The surface that this antibody Fv covered had two parts: a strand running into a loop, with backbone open to hydrogen bonding, and beside it a helix bearing both hydrophobic and charged side chains. It belonged to an alpha-D-phosphohexomutase alpha/beta/alpha domain-containing protein from the Patescibacteria group.

The target sequence, possibly one domain of that protein, was: MPIYMRKDLASRKMVFKGYDIRGTYPDQINEELVEEVSRALIKKVFGKGKVVVGHDVRKSSPQLYKAVLGALKALEGVEVLEVGLMTTPMLAFLIKDTNAVGGICITASHNPKEYNGLKMIKGGEDLKVVGGKEIYELMR

The starting antibody was: VH: QVQLQESGPGLVKPSQTLSLTCSFSGFSDPLSSILAGWIRQPSGKGLEWLAYILSGSAKRYNPSLKSRLTISKDTSKNQVSLKITSVTAADTAVYFCARLYWPFFDYWGQGTLVTVSS VL: DIQMTQSTSSLSASVGDRVTITCRASQRIDKNLAWYQQKPGKAVKLLIYYASKLQSGVPSRFSGSGSGTDYTLTISSLQQEDFATYFCQQFYDFPITFGQGTKLEIK

Predicted complex (target, then binder):
Amino acid sequence: MPIYMRKDLASRKMVFKGYDIRGTYPDQINEELVEEVSRALIKKVFGKGKVVVGHDVRKSSPQLYKAVLGALKALEGVEVLEVGLMTTPMLAFLIKDTNAVGGICITASHNPKEYNGLKMIKGGEDLKVVGGKEIYELMR
Amino acid sequence: QVQLQESGPGLVKPSQTLSLTCSFSGFSDPLSSILAGWIRQPSGKGLEWLAYILSGSAKRYNPSLKSRLTISKDTSKNQVSLKITSVTAADTAVYFCARLYWPFFDYWGQGTLVTVSS
Amino acid sequence: DIQMTQSTSSLSASVGDRVTITCRASQRIDKNLAWYQQKPGKAVKLLIYYASKLQSGVPSRFSGSGSGTDYTLTISSLQQEDFATYFCQQFYDFPITFGQGTKLEIK
């Protein structure tokens, strides 16, 4: 493992929040981080299967979205439902409606425009929000 | 001014493929960011949802017509298309395209009649 | 599939009347319901979304209410241009389904 990856993760611990991941783009939240989180979500939380992916209207969201798609499409047994523009209610609905194993939305909700992040929901009979701190501990 | 306009063949013979096109104009957002769907209405009957296509490549189909439907989007032409294979008289209807403002349809075209007849 | 039932297929009313149109879902849909207006040869128009929210540009004489399985569209003082067919639609659960419609006619 490259030394930059270990130091970068620990230096970005503050972006891993109770219910999501949030920070400034590109300093705190960037393509490398969302790729790493996406791979960890499959390996540690969602398992293989269908994954719903979308993003909000923020300027940095398309780049982060493309990075998430690339990371997930490189994994065997993962089918990506490419929603594009998506709201948080749509994320939960589509996970349930398509029987997805989970979903990811690139968004920082109502944070300032320089922010971005990830909302993560695990599929199943009852949908479960995946906390930022939860996924951080699993990535260590 | 926002407009959706359906275009179709009018008359299609049984067992053929029905092809429909919806042209989008006057929207401030590009078609690449617009969600769309197709709905049909047989004469004197209710509305039946057929398909939707999301901003990305994700799409869903009414299970009652499942493998017969293909929805697609051509952003360079500002068009959304629907194909229905192996048509029968039961596919005779007015066909509408509409913008999907999740989870409802906020703008509709005027509809185009398609008759399936020998 | 969630079935949407509009028990009345046709209503007659006069300009100025208060009109109520009903829609019942075969299971709970928790206000995931829209009302549409359809006139011959014209684009369908969204009136009400999320059971009670008025779409932009729709006159305030239109209102919606209901919860669970039972929903209503109300026109408080009927106008000449309101004679049309009205449909409800749910998307609480896949697939999207519509009511059969209620035609509002001049008495």

All structures and effects on binding were computed with a model, not measured. Residues are numbered sequentially along each chain, without an antibody numbering scheme.

At the start, CDR-H2 ran along target residues Leu81 to Leu85, making backbone hydrogen bonds. On the helix, heavy-chain Trp102 and light-chain Phe91 met the hydrophobic side chains, while heavy-chain Arg60 and light-chain Asp93 and Phe94 gathered around the target's Asp97.

## Mutant 1: light-chain position 96

With phenylalanine in place of light-chain Ile96, the antibody was far less likely to bind, by the model. This CDR-L3 isoleucine had no steady contact with the target, and the mutant could not be placed reliably, so the contacts did not explain the loss.

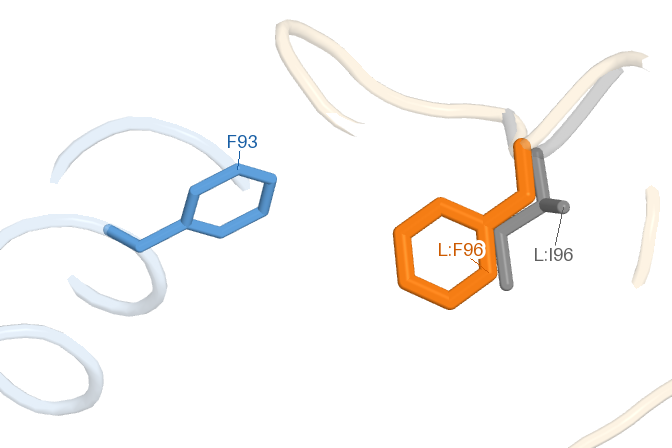
Phenylalanine (orange) in place of light-chain Ile96 (gray), overlaid on the earlier pose, with target Phe93 (blue). Dashes in these pictures mark polar contacts in a single prediction; the description keeps to bonds found in a majority of the models.

## Mutant 2: heavy-chain position 60

Asparagine in place of heavy-chain Arg60, in CDR-H2, brought a large predicted loss. The arginine had formed a salt bridge with target Asp97 and rested against Thr98; with asparagine, the model found no convincing arrangement. A shorter, uncharged side chain presumably could not stand in for that pairing.

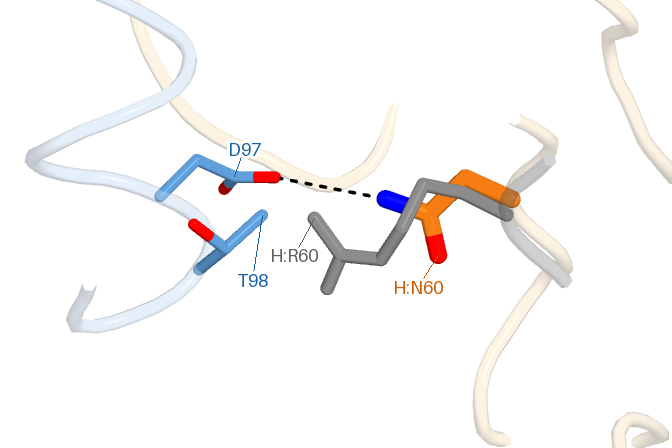
Asparagine in place of heavy-chain Arg60, with target Asp97 and Thr98.

## Mutant 3: heavy-chain position 55

Histidine in place of heavy-chain Ser55 was predicted to be strongly deleterious. This CDR-H2 serine had nestled against target Gly84 and Leu85, hydrogen bonding to the backbone of Val83 and Leu85. The mutant's position on the target was uncertain, possibly because a ring was too bulky so close to the loop.

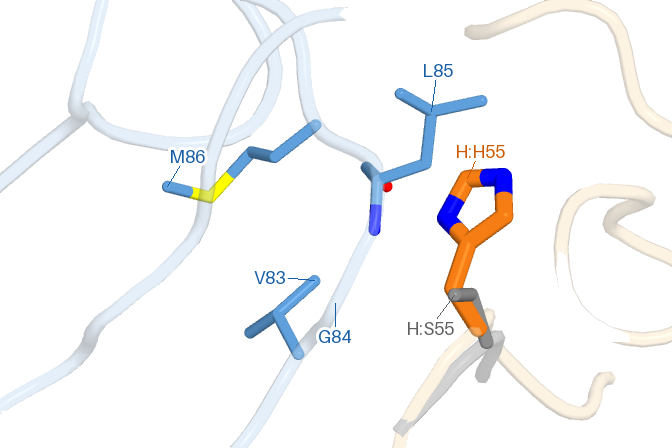
Histidine in place of heavy-chain Ser55, with target residues Val83 to Met86.

## Mutant 4: heavy-chain position 102

The predicted effect of glycine in place of heavy-chain Trp102 was strongly negative. From CDR-H3, the tryptophan had covered Met90, Phe93 and Leu94 on the target helix. Glycine offered no side chain to bury that hydrophobic patch, which may be why no dependable complex emerged. The starting antibody remained the best design so far.

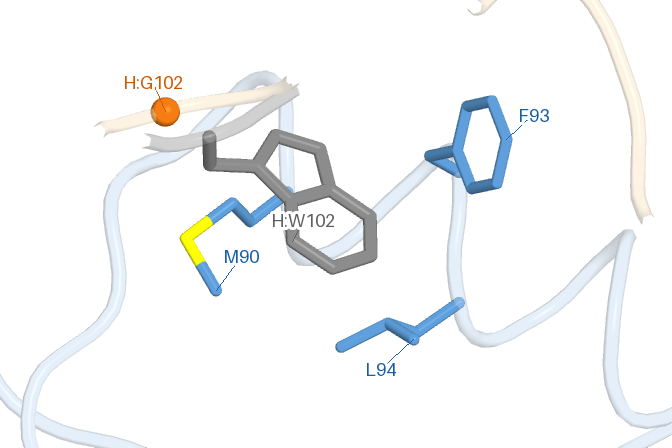
Glycine in place of heavy-chain Trp102, overlaid on the earlier pose, with target Met90, Phe93 and Leu94.

## Mutant 5: light-chain position 92

Asparagine in place of light-chain Tyr92 gave a predicted gain. Old and new residues alike only grazed target Phe93 and Lys96 from CDR-L3, so the local contacts offered little explanation. Elsewhere, heavy-chain Leu54 came to rest against target Leu94, suggesting an indirect effect on the fit. This mutant became the best design so far.

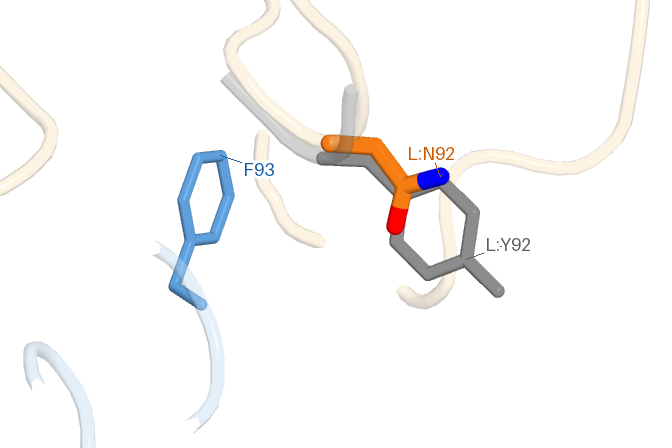
Asparagine in place of light-chain Tyr92, with target Phe93.

## Mutant 6: light-chain position 94

Added to that design, glycine in place of light-chain Phe94 was predicted to be highly advantageous. The phenylalanine had lain against target Asp97 and made a backbone hydrogen bond to it, whereas glycine only brushed Phe93 and Asp97. Meanwhile, heavy-chain Ala58 gained a contact with target Val83.

Why might giving up contacts have helped? Perhaps a hydrophobic ring was a poor neighbour for a carboxylate, or glycine's flexibility let CDR-L3 settle more comfortably. The best design so far now carried light-chain Asn92 and Gly94.

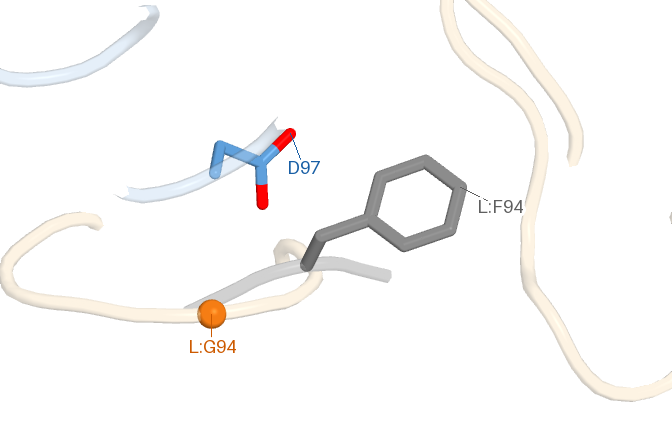
Glycine in place of light-chain Phe94, with target Asp97.

## Mutant 7: heavy-chain position 55

Tyrosine in place of heavy-chain Ser55 left the antibody much less likely to bind, by the model, than the best design so far. Where serine had hydrogen bonded to the backbone of target Val83 and Leu85, tyrosine yielded no trustworthy placement. It kept a hydroxyl, but at the end of a large ring that, like histidine's, probably lacked room.

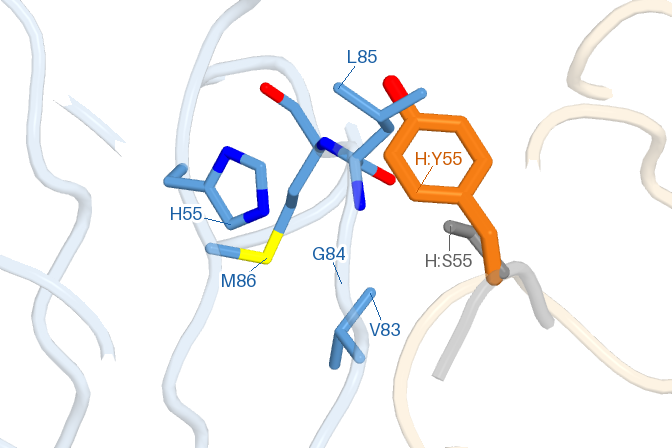
Tyrosine in place of heavy-chain Ser55, overlaid on the earlier pose, with the target's His55 and Val83 to Met86.

## Mutant 8: heavy-chain position 52

A large predicted loss followed from aspartate in place of heavy-chain Tyr52, in CDR-H2. The tyrosine had only skimmed target Phe93, Leu94 and Asp97, yet the mutant could not be positioned with confidence. A negative charge may have been unwelcome beside two hydrophobic residues and another aspartate.

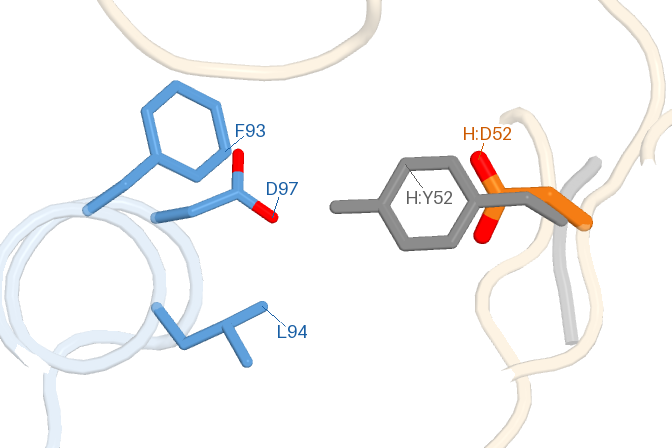
Aspartate in place of heavy-chain Tyr52, with target Phe93, Leu94 and Asp97.

## Mutant 9: heavy-chain position 35

In CDR-H1, tyrosine in place of heavy-chain Leu35 was predicted to be severely damaging. The leucine had sat against target Met90; tyrosine kept that contact and added a hydrogen bond to the backbone of target Leu85. The contacts therefore did not account for the result, and an extra hydrogen bond was no guarantee of a better design.

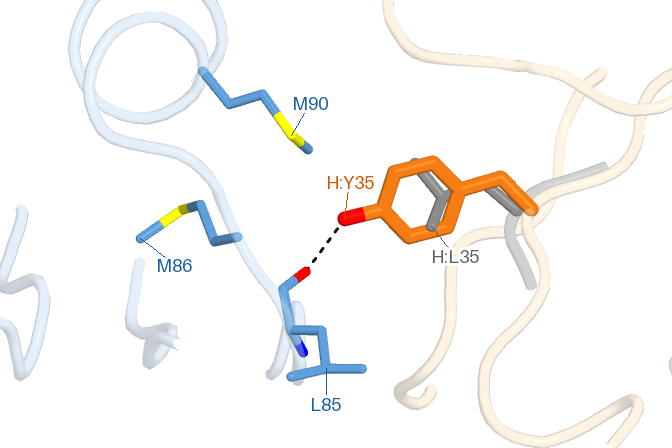
Tyrosine in place of heavy-chain Leu35, with target Leu85, Met86 and Met90.

## Mutant 10: heavy-chain position 58

For tyrosine in place of heavy-chain Ala58, the predicted effect was sharply negative. The backbone hydrogen bond with target Glu82 survived, and the ring reached target Leu81 and Thr98, whereas alanine had touched Val83.

The cost appeared along the rest of CDR-H2. Heavy-chain Leu54 parted from target Leu94, heavy-chain Ser55 lost its backbone hydrogen bond with target Val83, and heavy-chain Arg60 lost its bond to the backbone of target Asp97. The larger side chain seemed to have pushed its neighbours out of position.

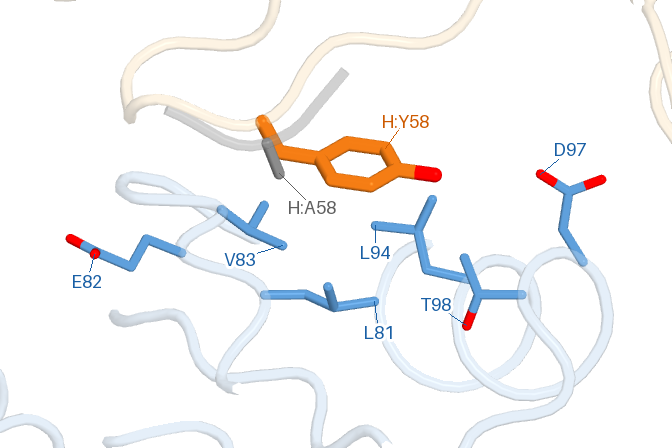
Tyrosine in place of heavy-chain Ala58, with target Leu81, Glu82, Val83, Leu94, Asp97 and Thr98.

## Mutant 11: heavy-chain position 55

Arginine in place of heavy-chain Ser55 was predicted to be highly deleterious. Serine's close fit along target Val83, Gly84 and Leu85 again gave way to an uncertain complex. Histidine, tyrosine and arginine differed in chemistry but were all much larger than serine, which pointed to size as the shared problem.

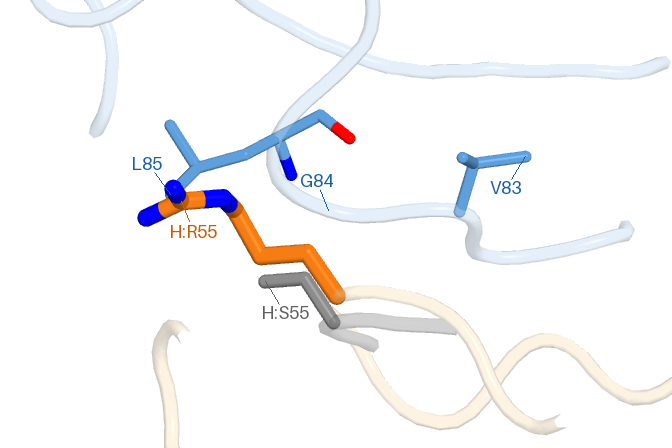
Arginine in place of heavy-chain Ser55, overlaid on the earlier pose, with target Val83, Gly84 and Leu85.

## Mutant 12: light-chain position 91

By the model, aspartate in place of light-chain Phe91 made binding far less likely. In the best design so far, this CDR-L3 ring made only glancing contact with target Phe93, and the mutant had no well-defined placement. The ring may have helped shape a hydrophobic pocket, where a charge would be costly to bury.

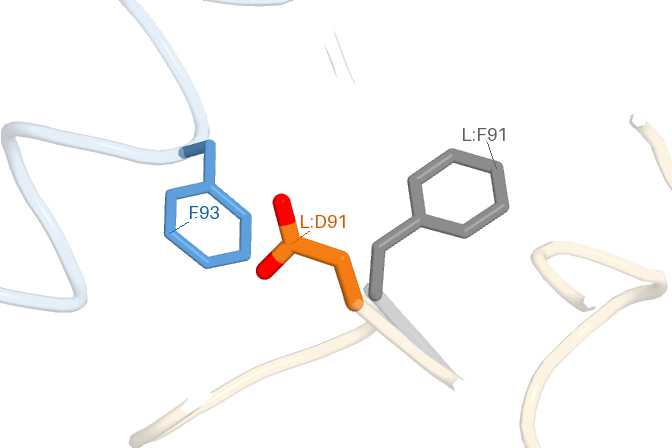
Aspartate in place of light-chain Phe91, overlaid on the earlier pose, with target Phe93.

## Mutant 13: heavy-chain position 60

Glycine in place of heavy-chain Arg60 produced a large predicted loss. Arginine had leaned on target Asp97 and Thr98, holding Asp97 through both a salt bridge and a hydrogen bond to its backbone. Glycine made no lasting contact. Together with the asparagine mutant, this suggested a need for reach and positive charge. The sixth mutant was still the best design so far.

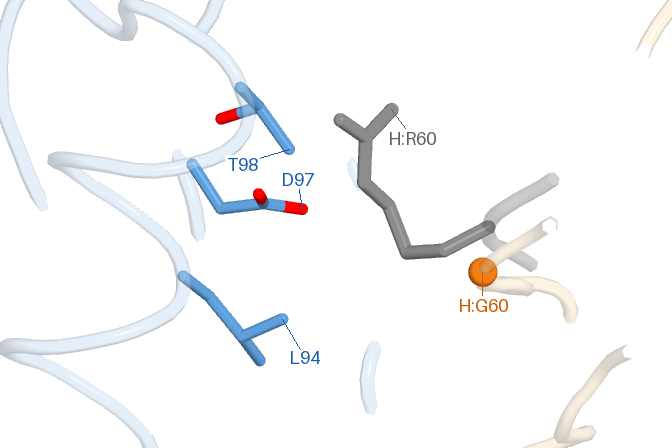
Glycine in place of heavy-chain Arg60, with target Leu94, Asp97 and Thr98.

## Mutant 14: light-chain position 96

Phenylalanine in place of light-chain Ile96, now alongside light-chain Asn92 and Gly94, was predicted to be beneficial and was kept. Isoleucine had made no steady contact, but the new ring lay against target Phe93, although heavy-chain Leu54 lost its contact with target Leu94.

Recall that the same replacement had caused a large predicted loss in the starting antibody. The two intervening changes in CDR-L3 may have made room for the ring, though no mutant showed whether one or both were needed.

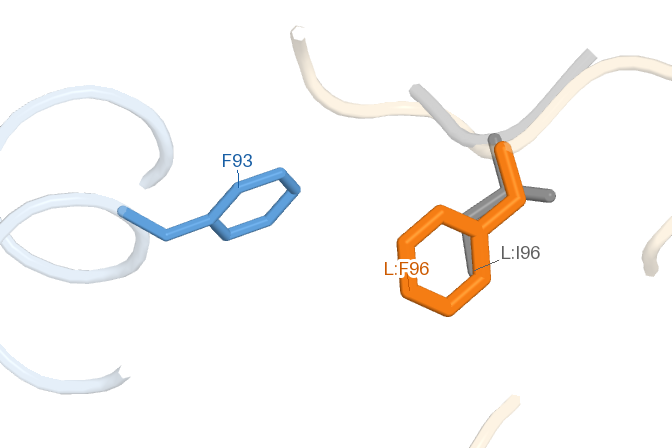
Phenylalanine in place of light-chain Ile96, with target Phe93.

## The resulting design and what the target favored

The best design overall carried light-chain Asn92, Gly94 and Phe96 with an unchanged heavy chain. By the model, it was far more likely to bind than the starting antibody, and its interface was predicted with confidence.

Its sequence was: VH: QVQLQESGPGLVKPSQTLSLTCSFSGFSDPLSSILAGWIRQPSGKGLEWLAYILSGSAKRYNPSLKSRLTISKDTSKNQVSLKITSVTAADTAVYFCARLYWPFFDYWGQGTLVTVSS VL: DIQMTQSTSSLSASVGDRVTITCRASQRIDKNLAWYQQKPGKAVKLLIYYASKLQSGVPSRFSGSGSGTDYTLTISSLQQEDFATYFCQQFNDGPFTFGQGTKLEIK

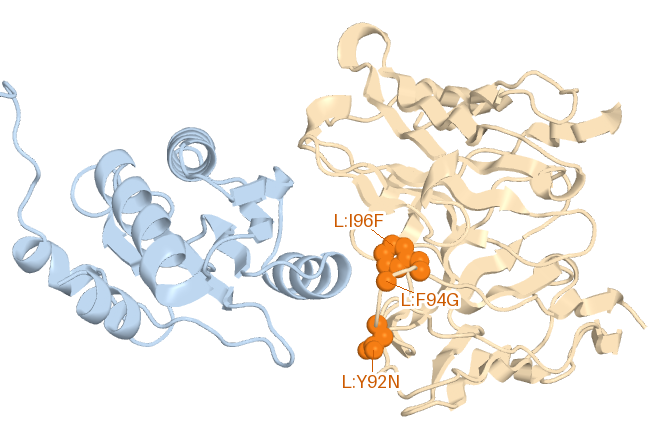
The whole final complex, with the target in pale blue, the antibody in pale orange and the side chains that differ from the start as orange spheres.

So what did this target want? Along its strand and loop, the predictions favored heavy-chain residues 55 to 58 hydrogen bonding to the backbone of target Glu82, Val83 and Leu85, with small side chains at heavy-chain positions 55 and 58. On the helix, they favored aromatic cover: heavy-chain Trp102 over target Met90 and Phe93, and light-chain Phe96 against Phe93, the latter only once light-chain positions 92 and 94 held smaller residues. The helix's charges were met by their opposites, with heavy-chain Arg60 paired to target Asp97 and light-chain Asp93, which was never varied, to target Lys96.

The predictions argued against added bulk at heavy-chain positions 35, 55 and 58, against shortening heavy-chain Arg60 or Trp102, and against acidic residues in place of heavy-chain Tyr52 or light-chain Phe91, however lightly those rings touched the target.